User: What chemical problem does this site on 4-hydroxy-4-methyl-2-oxoglutarate aldolase from Pseudoalteromonas pose for a 64-residue minibinder?

Target sequence: MPVFTTPELYDEYGDTLQVMEHGLAHFGKSRYMKGQAVIIRCPEDNSLVGEFLRQPGDNKVLIVDAKGSKSFAFLGDNLTISAIKNRWSGIIINGCVRDVEILKTLPFCVMALGHVPRKTKKQGLGCVLSSISLLGAEVSESDWVYADENGVVISKTEI

Starting binder: FDAEEAIERMLEELQRMLEEAEENGGDGDYKEELKDMYVILFEMLKKVRKLNRKKGGGDDDDDQ

Folding the sequences together gives this model.
Amino acid sequence: MPVFTTPELYDEYGDTLQVMEHGLAHFGKSRYMKGQAVIIRCPEDNSLVGEFLRQPGDNKVLIVDAKGSKSFAFLGDNLTISAIKNRWSGIIINGCVRDVEILKTLPFCVMALGHVPRKTKKQGLGCVLSSISLLGAEVSESDWVYADENGVVISKTEI
Amino acid sequence: FDAEEAIERMLEELQRMLEEAEENGGDGDYKEELKDMYVILFEMLKKVRKLNRKKGGGDDDDDQ
């Protein structure tokens, strides 16, 4: 069992938390993530997703802004395996994934808007962001992300 | 002996062990070792599945 639930965190710390609006679904076997945010923007190109997930994650959470794309998958089973190997805590995608029948068996927390079979091109596009507004929450690089089946909360400090 | 089926059973057991460790507040190093084993076996499974699809099976491959 995880040490926290997001409703309990909200009840105790709510005045200091950002709360993401609904819209994300769970695709991985794990329904829990905790870690500091790394934020990237990916315009129909998942090159940066791959680059980050193949590097040591240090239990961080990768937040991928695909601008809400419903047309392309930014993550599949291979990159999810890379994330596990490299000790990422989880991933949140403002966009879609694929290989969902495989992802649901992998011991990793994947949250995304939905799924679609079309992959992106890989042309090295995208950028790292210091902050973003996502689903009604303001998230800055290194903010603490907590997620479970109830949703996602963001804290400026570890709680 | 079916390598694909054997690996699938080992992955199911590892998943059960991960769930049990999570439920009991298991040692973080232990959980990470289980995840490493899971990844190794999963990658092996993918390779075995590709070989099974390419071979098709049967004795006529020796004639080709």

Expert: The site mixes greasy and charged side chains, so a binder has to cover hydrocarbon without stranding charges away from water. The target presents I81, I84, I102, L106 and P107 alongside K29, D77, K85 and R87. The starting binder meets them with two helices, followed by a flexible acidic tail. All structures here are computed, and every verdict on binding comes from a prediction for the interface, not a measurement.

User: What does Q15N do to the starting binder?

Expert: It is predicted to boost binding greatly. In the first helix, Q15 lies against target K29. Asparagine, one carbon shorter, keeps that contact and adds a hydrogen bond to the backbone of target T105, so its amide seems better placed. Elsewhere, binder K35 reaches target I84 and binder D61 pairs with target K119, while binder E43 loses its salt bridge to target K85. This candidate becomes the working design.

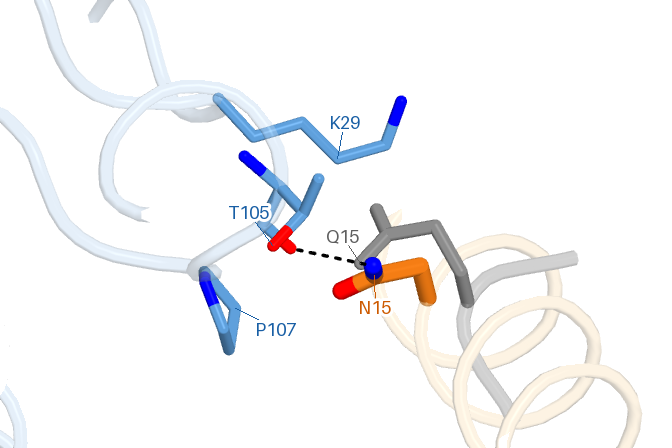
Q15N is shown with target K29, T105 and P107, with the old side chain gray, the new one orange and target residues blue. Each close-up shows one of several predicted models, with close polar atoms joined by dashes; the discussion ignores those that don't recur across predictions.

User: How does K35L/Y38F compare with that?

Expert: Predicted affinity rises, and both mutations are kept. In the second helix, position 35 trades contact with target I84 for contact with target R87. F38 still rests on target L106 and P107, though it lacks the tyrosine's hydrogen bond to the T105 backbone. Removing a positive charge near an arginine may help, as may a less polar ring, but the two effects cannot be separated.

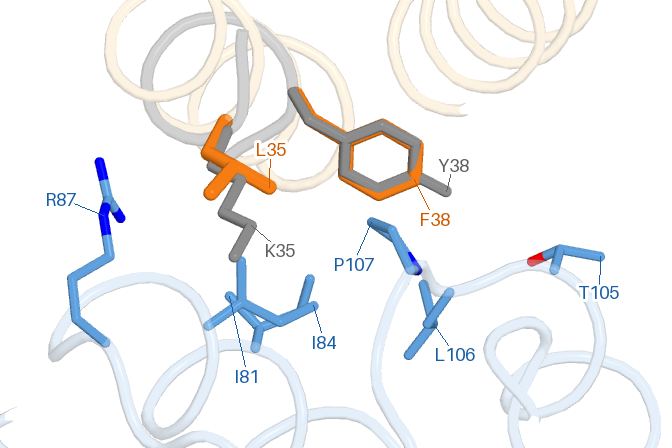
Y38F and K35L are shown with target I81, I84, R87, T105, L106 and P107.

User: What about F42N/Q64S?

Expert: It ranks far worse, and the model cannot place the binder reliably. In the working design, F42 of the second helix covers target I81, I102 and L106. Q64, at the tail's tip, hydrogen-bonds to target N46 and the backbones of A73, G76, N78 and L79. A small amide is a poor substitute for a ring among greasy residues, though shortening Q64 may also contribute.

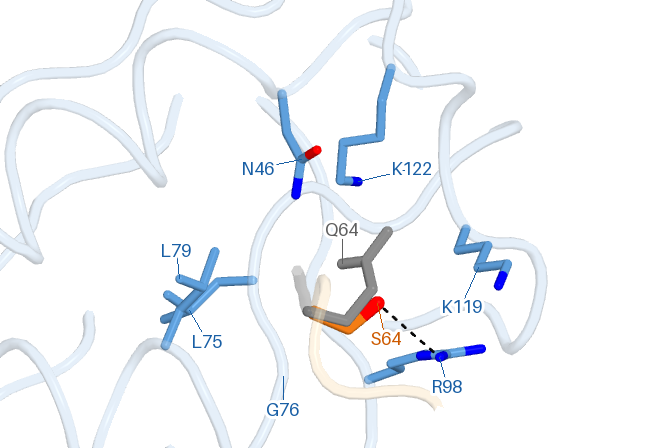
Q64S is shown with target N46, G76, L79, R98 and K119.

User: And L18V/F38W?

Expert: Predicted affinity falls sharply. Valine in the first helix no longer reaches target P107 as L18 does. W38 keeps target L106 and P107 and adds I84, but binder V39 comes off I84, F42 off I102 and L35 off R87. The larger ring may displace its neighbors, or the shorter valine may leave a gap.

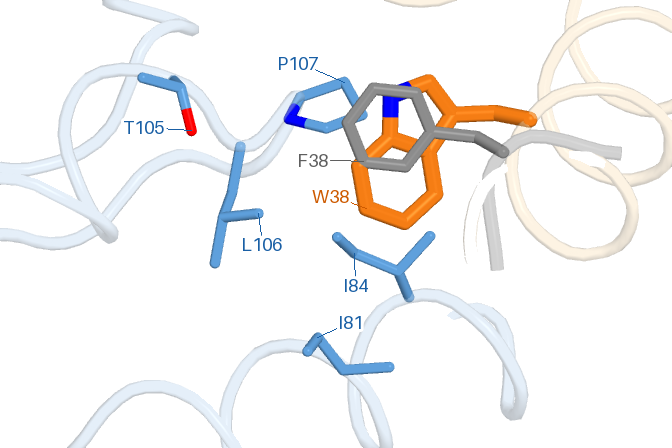
F38W is shown with target I81, I84, L106 and P107.

User: How does L35E/Q64H fare?

Expert: It is predicted to be neutral, so neither mutation is kept. E35 turns leucine's contact with target R87 into a salt bridge and also touches I84. H64 keeps the tail's backbone bonds and adds hydrogen bonds to target T120 and K122. The extra polar contacts may only repay the cost of shedding water.

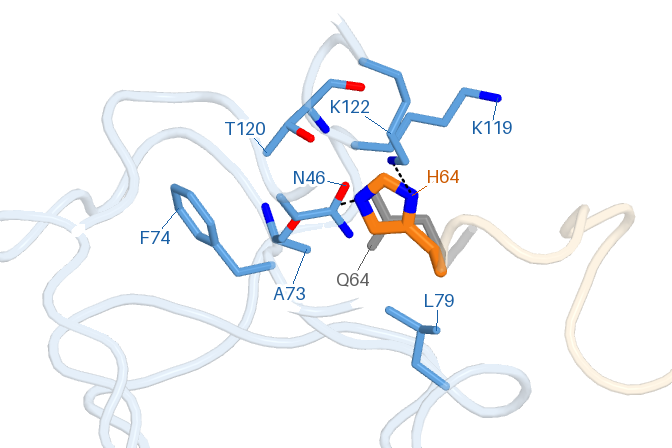
Q64H is shown with target N46, F74, K119, T120 and K122.

User: What does Y30R do?

Expert: The candidate ranks about the same and is not adopted. Neither side chain at this second-helix position makes lasting contact with the target, which probably explains the indifference.

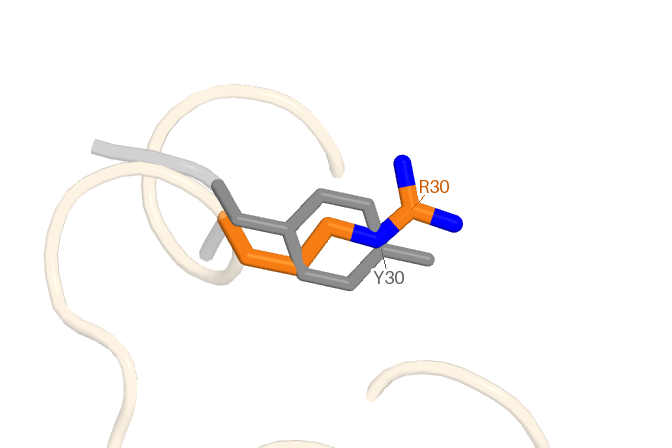
Y30R is shown, with no target residue near enough to draw.

User: What happens with E19D/L35I/F42L?

Expert: It is predicted to bind far worse. D19 retains the first helix's salt bridge to target K29, but I35 only grazes target I84 and R87, and L42 keeps I81 and L106 while losing I102. Binder K46 also loses its salt bridge to target D77. Poorer filling of the greasy surface is a plausible cause, suggesting that shape matters as well as hydrophobicity.

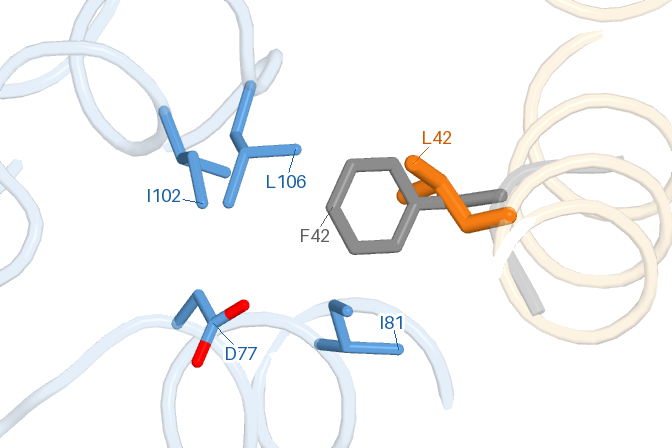
F42L is shown with target D77, I81, I102 and L106.

User: And E43I/K46E/D62N?

Expert: This set is predicted to be strongly deleterious. Binder K46, in the second helix, pairs with target D77 and hydrogen-bonds to N78, whereas E46 puts a negative charge beside that aspartate. Repulsion is the likeliest explanation, although the mutation is not isolated. I43 gives up only a marginal contact with target I81, and N62 in the tail still bonds to target N78 while adding R98.

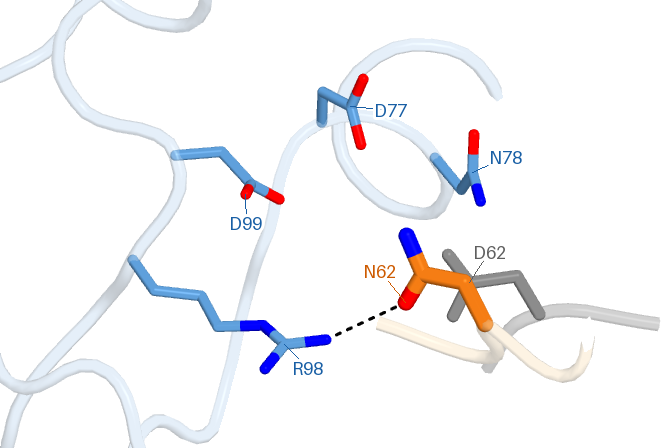
D62N is shown with target D77, N78, R98 and D99.

User: What about D61L?

Expert: Predicted affinity is essentially unchanged, and D61 stays. In this comparison, neither aspartate nor leucine holds a stable contact with the target, so the tail residue seems to have little to lose.

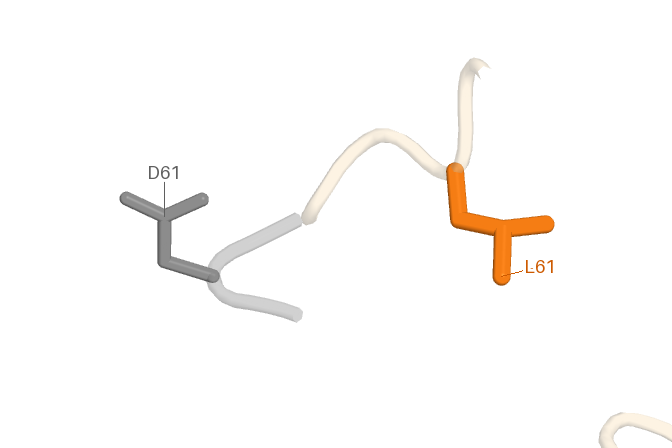
D61L is shown with the old binder laid onto the new pose and no target residue near enough to draw.

User: How does L18D/E23D/D63E rank?

Expert: It ranks far worse. D18 only brushes target P107, where leucine sits against the ring. D23 loses a faint contact with target M1, while E63 preserves the tail's salt bridge to target R54 and its contact with K122. A short, charged side chain facing proline is the natural suspect, and that fits the earlier result with valine, though both came with other mutations.

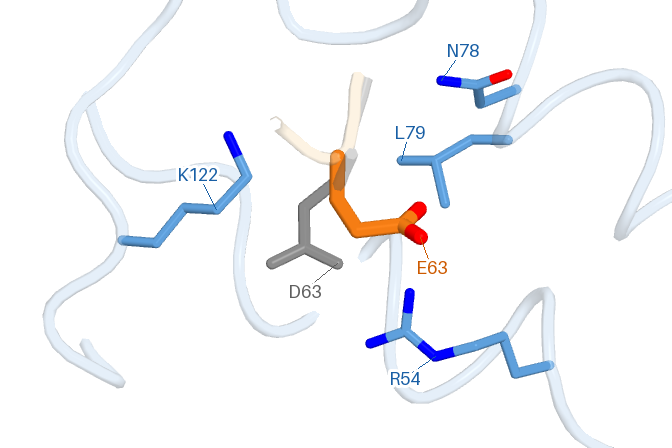
D63E is shown with target R54, N78, L79 and K122.

User: What about F42D/D63E?

Expert: It is predicted to diminish binding severely, and no reliable binding mode emerges. Aspartate in place of binder F42 would face target I81, I102 and L106, with the acidic D77 nearby. That seems more disruptive than lengthening binder D63, since glutamate there kept its contacts in the previous candidate.

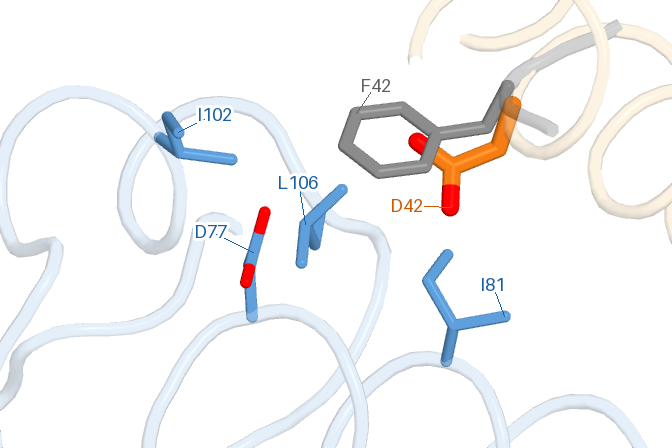
F42D is shown with the variant laid onto the earlier design's pose, beside target D77, I81, I102 and L106.

User: And E32Y/D36L/K46Y?

Expert: Predicted affinity falls steeply. In the second helix, E32 and D36 both form salt bridges with target R87, and K46 forms one with target D77. None of the replacements settles against the target. Binder E43 regains its pairing with target K85, but that apparently cannot offset losing charge partners at both ends of the greasy patch.

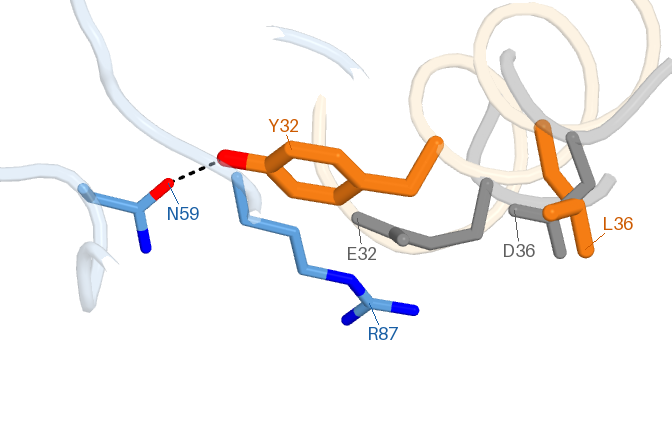
E32Y and D36L are shown with target N59 and R87.

User: What does F42W/K46H give?

Expert: The candidate is predicted to bind worse. W42 touches target D77 and I81 but leaves I102 and L106, so the larger ring seems to fit less well. H46, shorter than lysine and mostly uncharged, loses target D77 and N78. New salt bridges from binder E43 to target K85 and binder D62 to target R98 do not make up the difference.

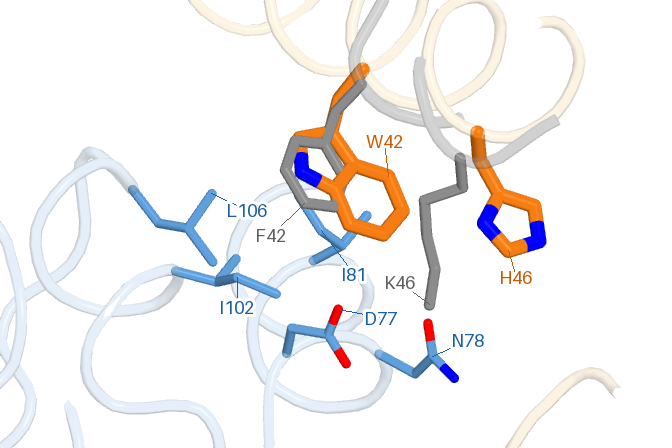
F42W and K46H are shown with target D77, N78, I81, I102 and L106.

User: How about G28I/E32Y/L45W?

Expert: The combination is predicted to be beneficial and becomes the working design. Y32 gives up the salt bridge to target R87 but still lies against it, keeps a backbone hydrogen bond, and adds a bond to target N59. W45, further along the second helix, reaches target I102, which leucine does not. I28 stays clear of the target, though replacing glycine could steady the helix. Binder L35 also shifts from target R87 to I84, and F38 gains I81.

No single mutation can take the credit. Y32 found no partner in the earlier candidate lacking binder D36 and K46, so its role seems to depend on its surroundings.

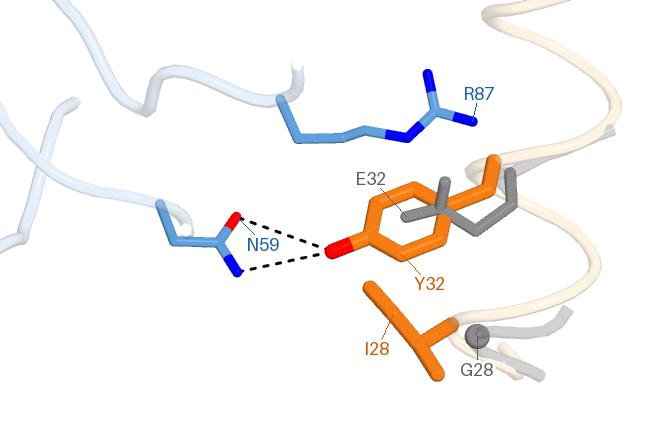
E32Y and G28I are shown with target N59 and R87.

User: What does E19D do alone?

Expert: It is predicted to be neutral, and E19 stays. Either acid forms the salt bridge with target K29. This suggests that the earlier drop with E19D/L35I/F42L comes from the other mutations.

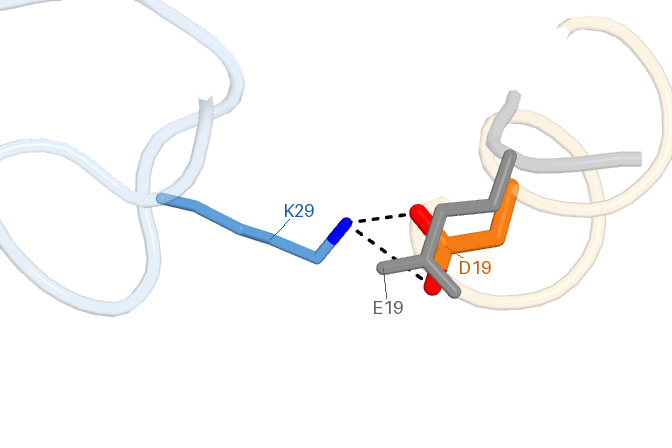
E19D is shown with target K29.

User: And Q64N?

Expert: It ranks about level, so Q64 remains. N64 loses the bonds to target N46 and A73 and the packing against R98 and K119. It keeps the bond to K122 and the backbone bonds to N78 and L79, adding one to G76. The tail's tip may therefore rely mainly on its backbone.

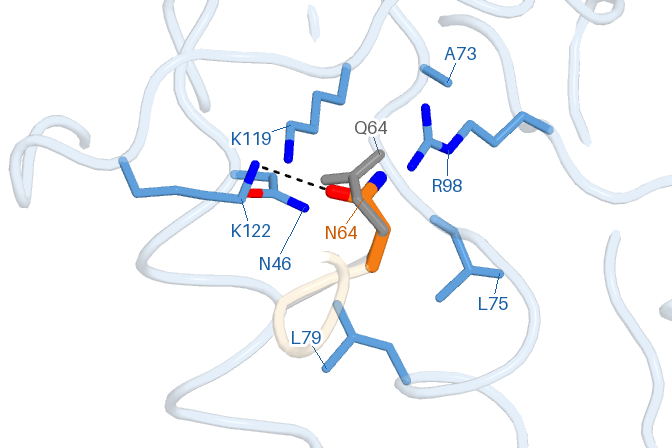
Q64N is shown with target N46, A73, L79, R98, K119 and K122.

User: What about D61L in the present working design?

Expert: Predicted affinity holds steady, and the mutation is not kept. Here D61 forms salt bridges with target K119 and K122 and a backbone bond with N78. Leucine loses them all, and binder D63 loses its salt bridge to target R54. The contacts do not explain the unchanged outcome, though such pairings on a flexible tail may be worth little.

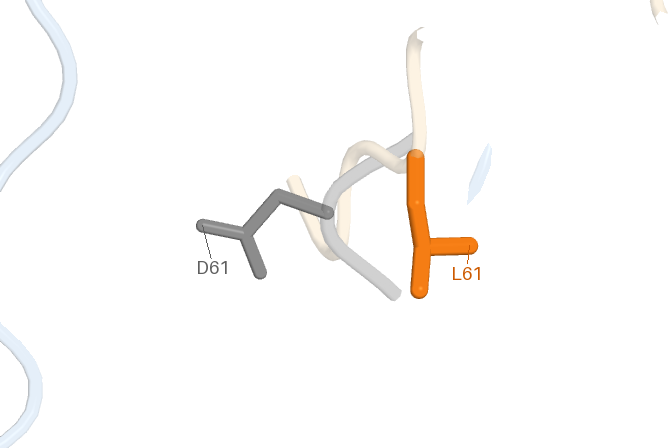
D61L is shown with the old binder laid onto the new pose and no target residue close enough to appear.

User: What does E43Y do?

Expert: It is predicted to bind about equally well and is not adopted. Tyrosine rests on target I81, which the glutamate only skims. Binder F38, V39 and F42 already contact that isoleucine, so further cover may add little.

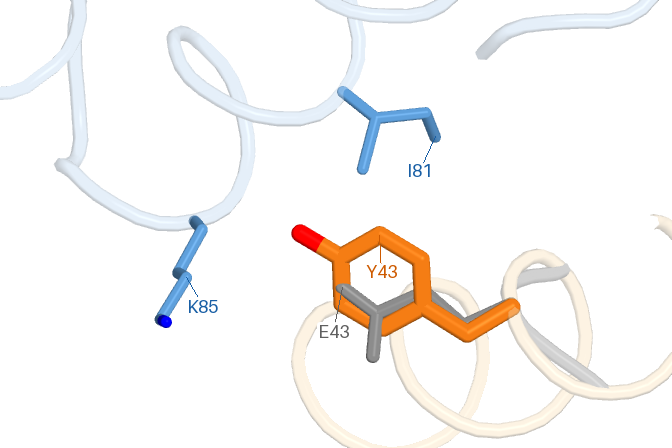
E43Y is shown with target I81 and K85.

User: Which design ranks best overall, and what does this target want?

Expert: The best carries Q15N/G28I/E32Y/K35L/Y38F/L45W. It is predicted to bind far better than the start, with a confidently modelled interface.

Final binder: FDAEEAIERMLEELNRMLEEAEENGGDIDYKYELLDMFVILFEMWKKVRKLNRKKGGGDDDDDQ

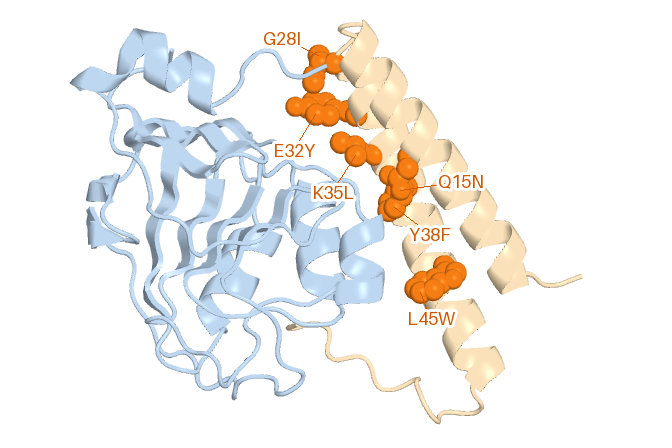
The whole final complex is shown with the target pale blue, the binder pale orange and the side chains that differ from the start as orange spheres.

The predictions favor a well-fitted hydrophobic center, with binder L18, L35, F38, V39, F42 and W45 covering target I81, I84, I102, L106 and P107. Every candidate that replaces L18, F38 or F42 ranks worse, although always with other mutations present.

Around that center, they favor a short amide at binder position 15 for the target T105 backbone, the clearest single gain. They also favor an acid at 19 for target K29, D36 and Y32 beside target R87, and lysine at 46 for target D77. Binder positions 30, 43, 61 and 64 tolerate the single mutations tried.

The predictions argue against polar or resized side chains at binder 18 and 42, a bulkier ring at 38, a negative charge facing target D77, and stripping away the salt bridges to D77 and R87 together.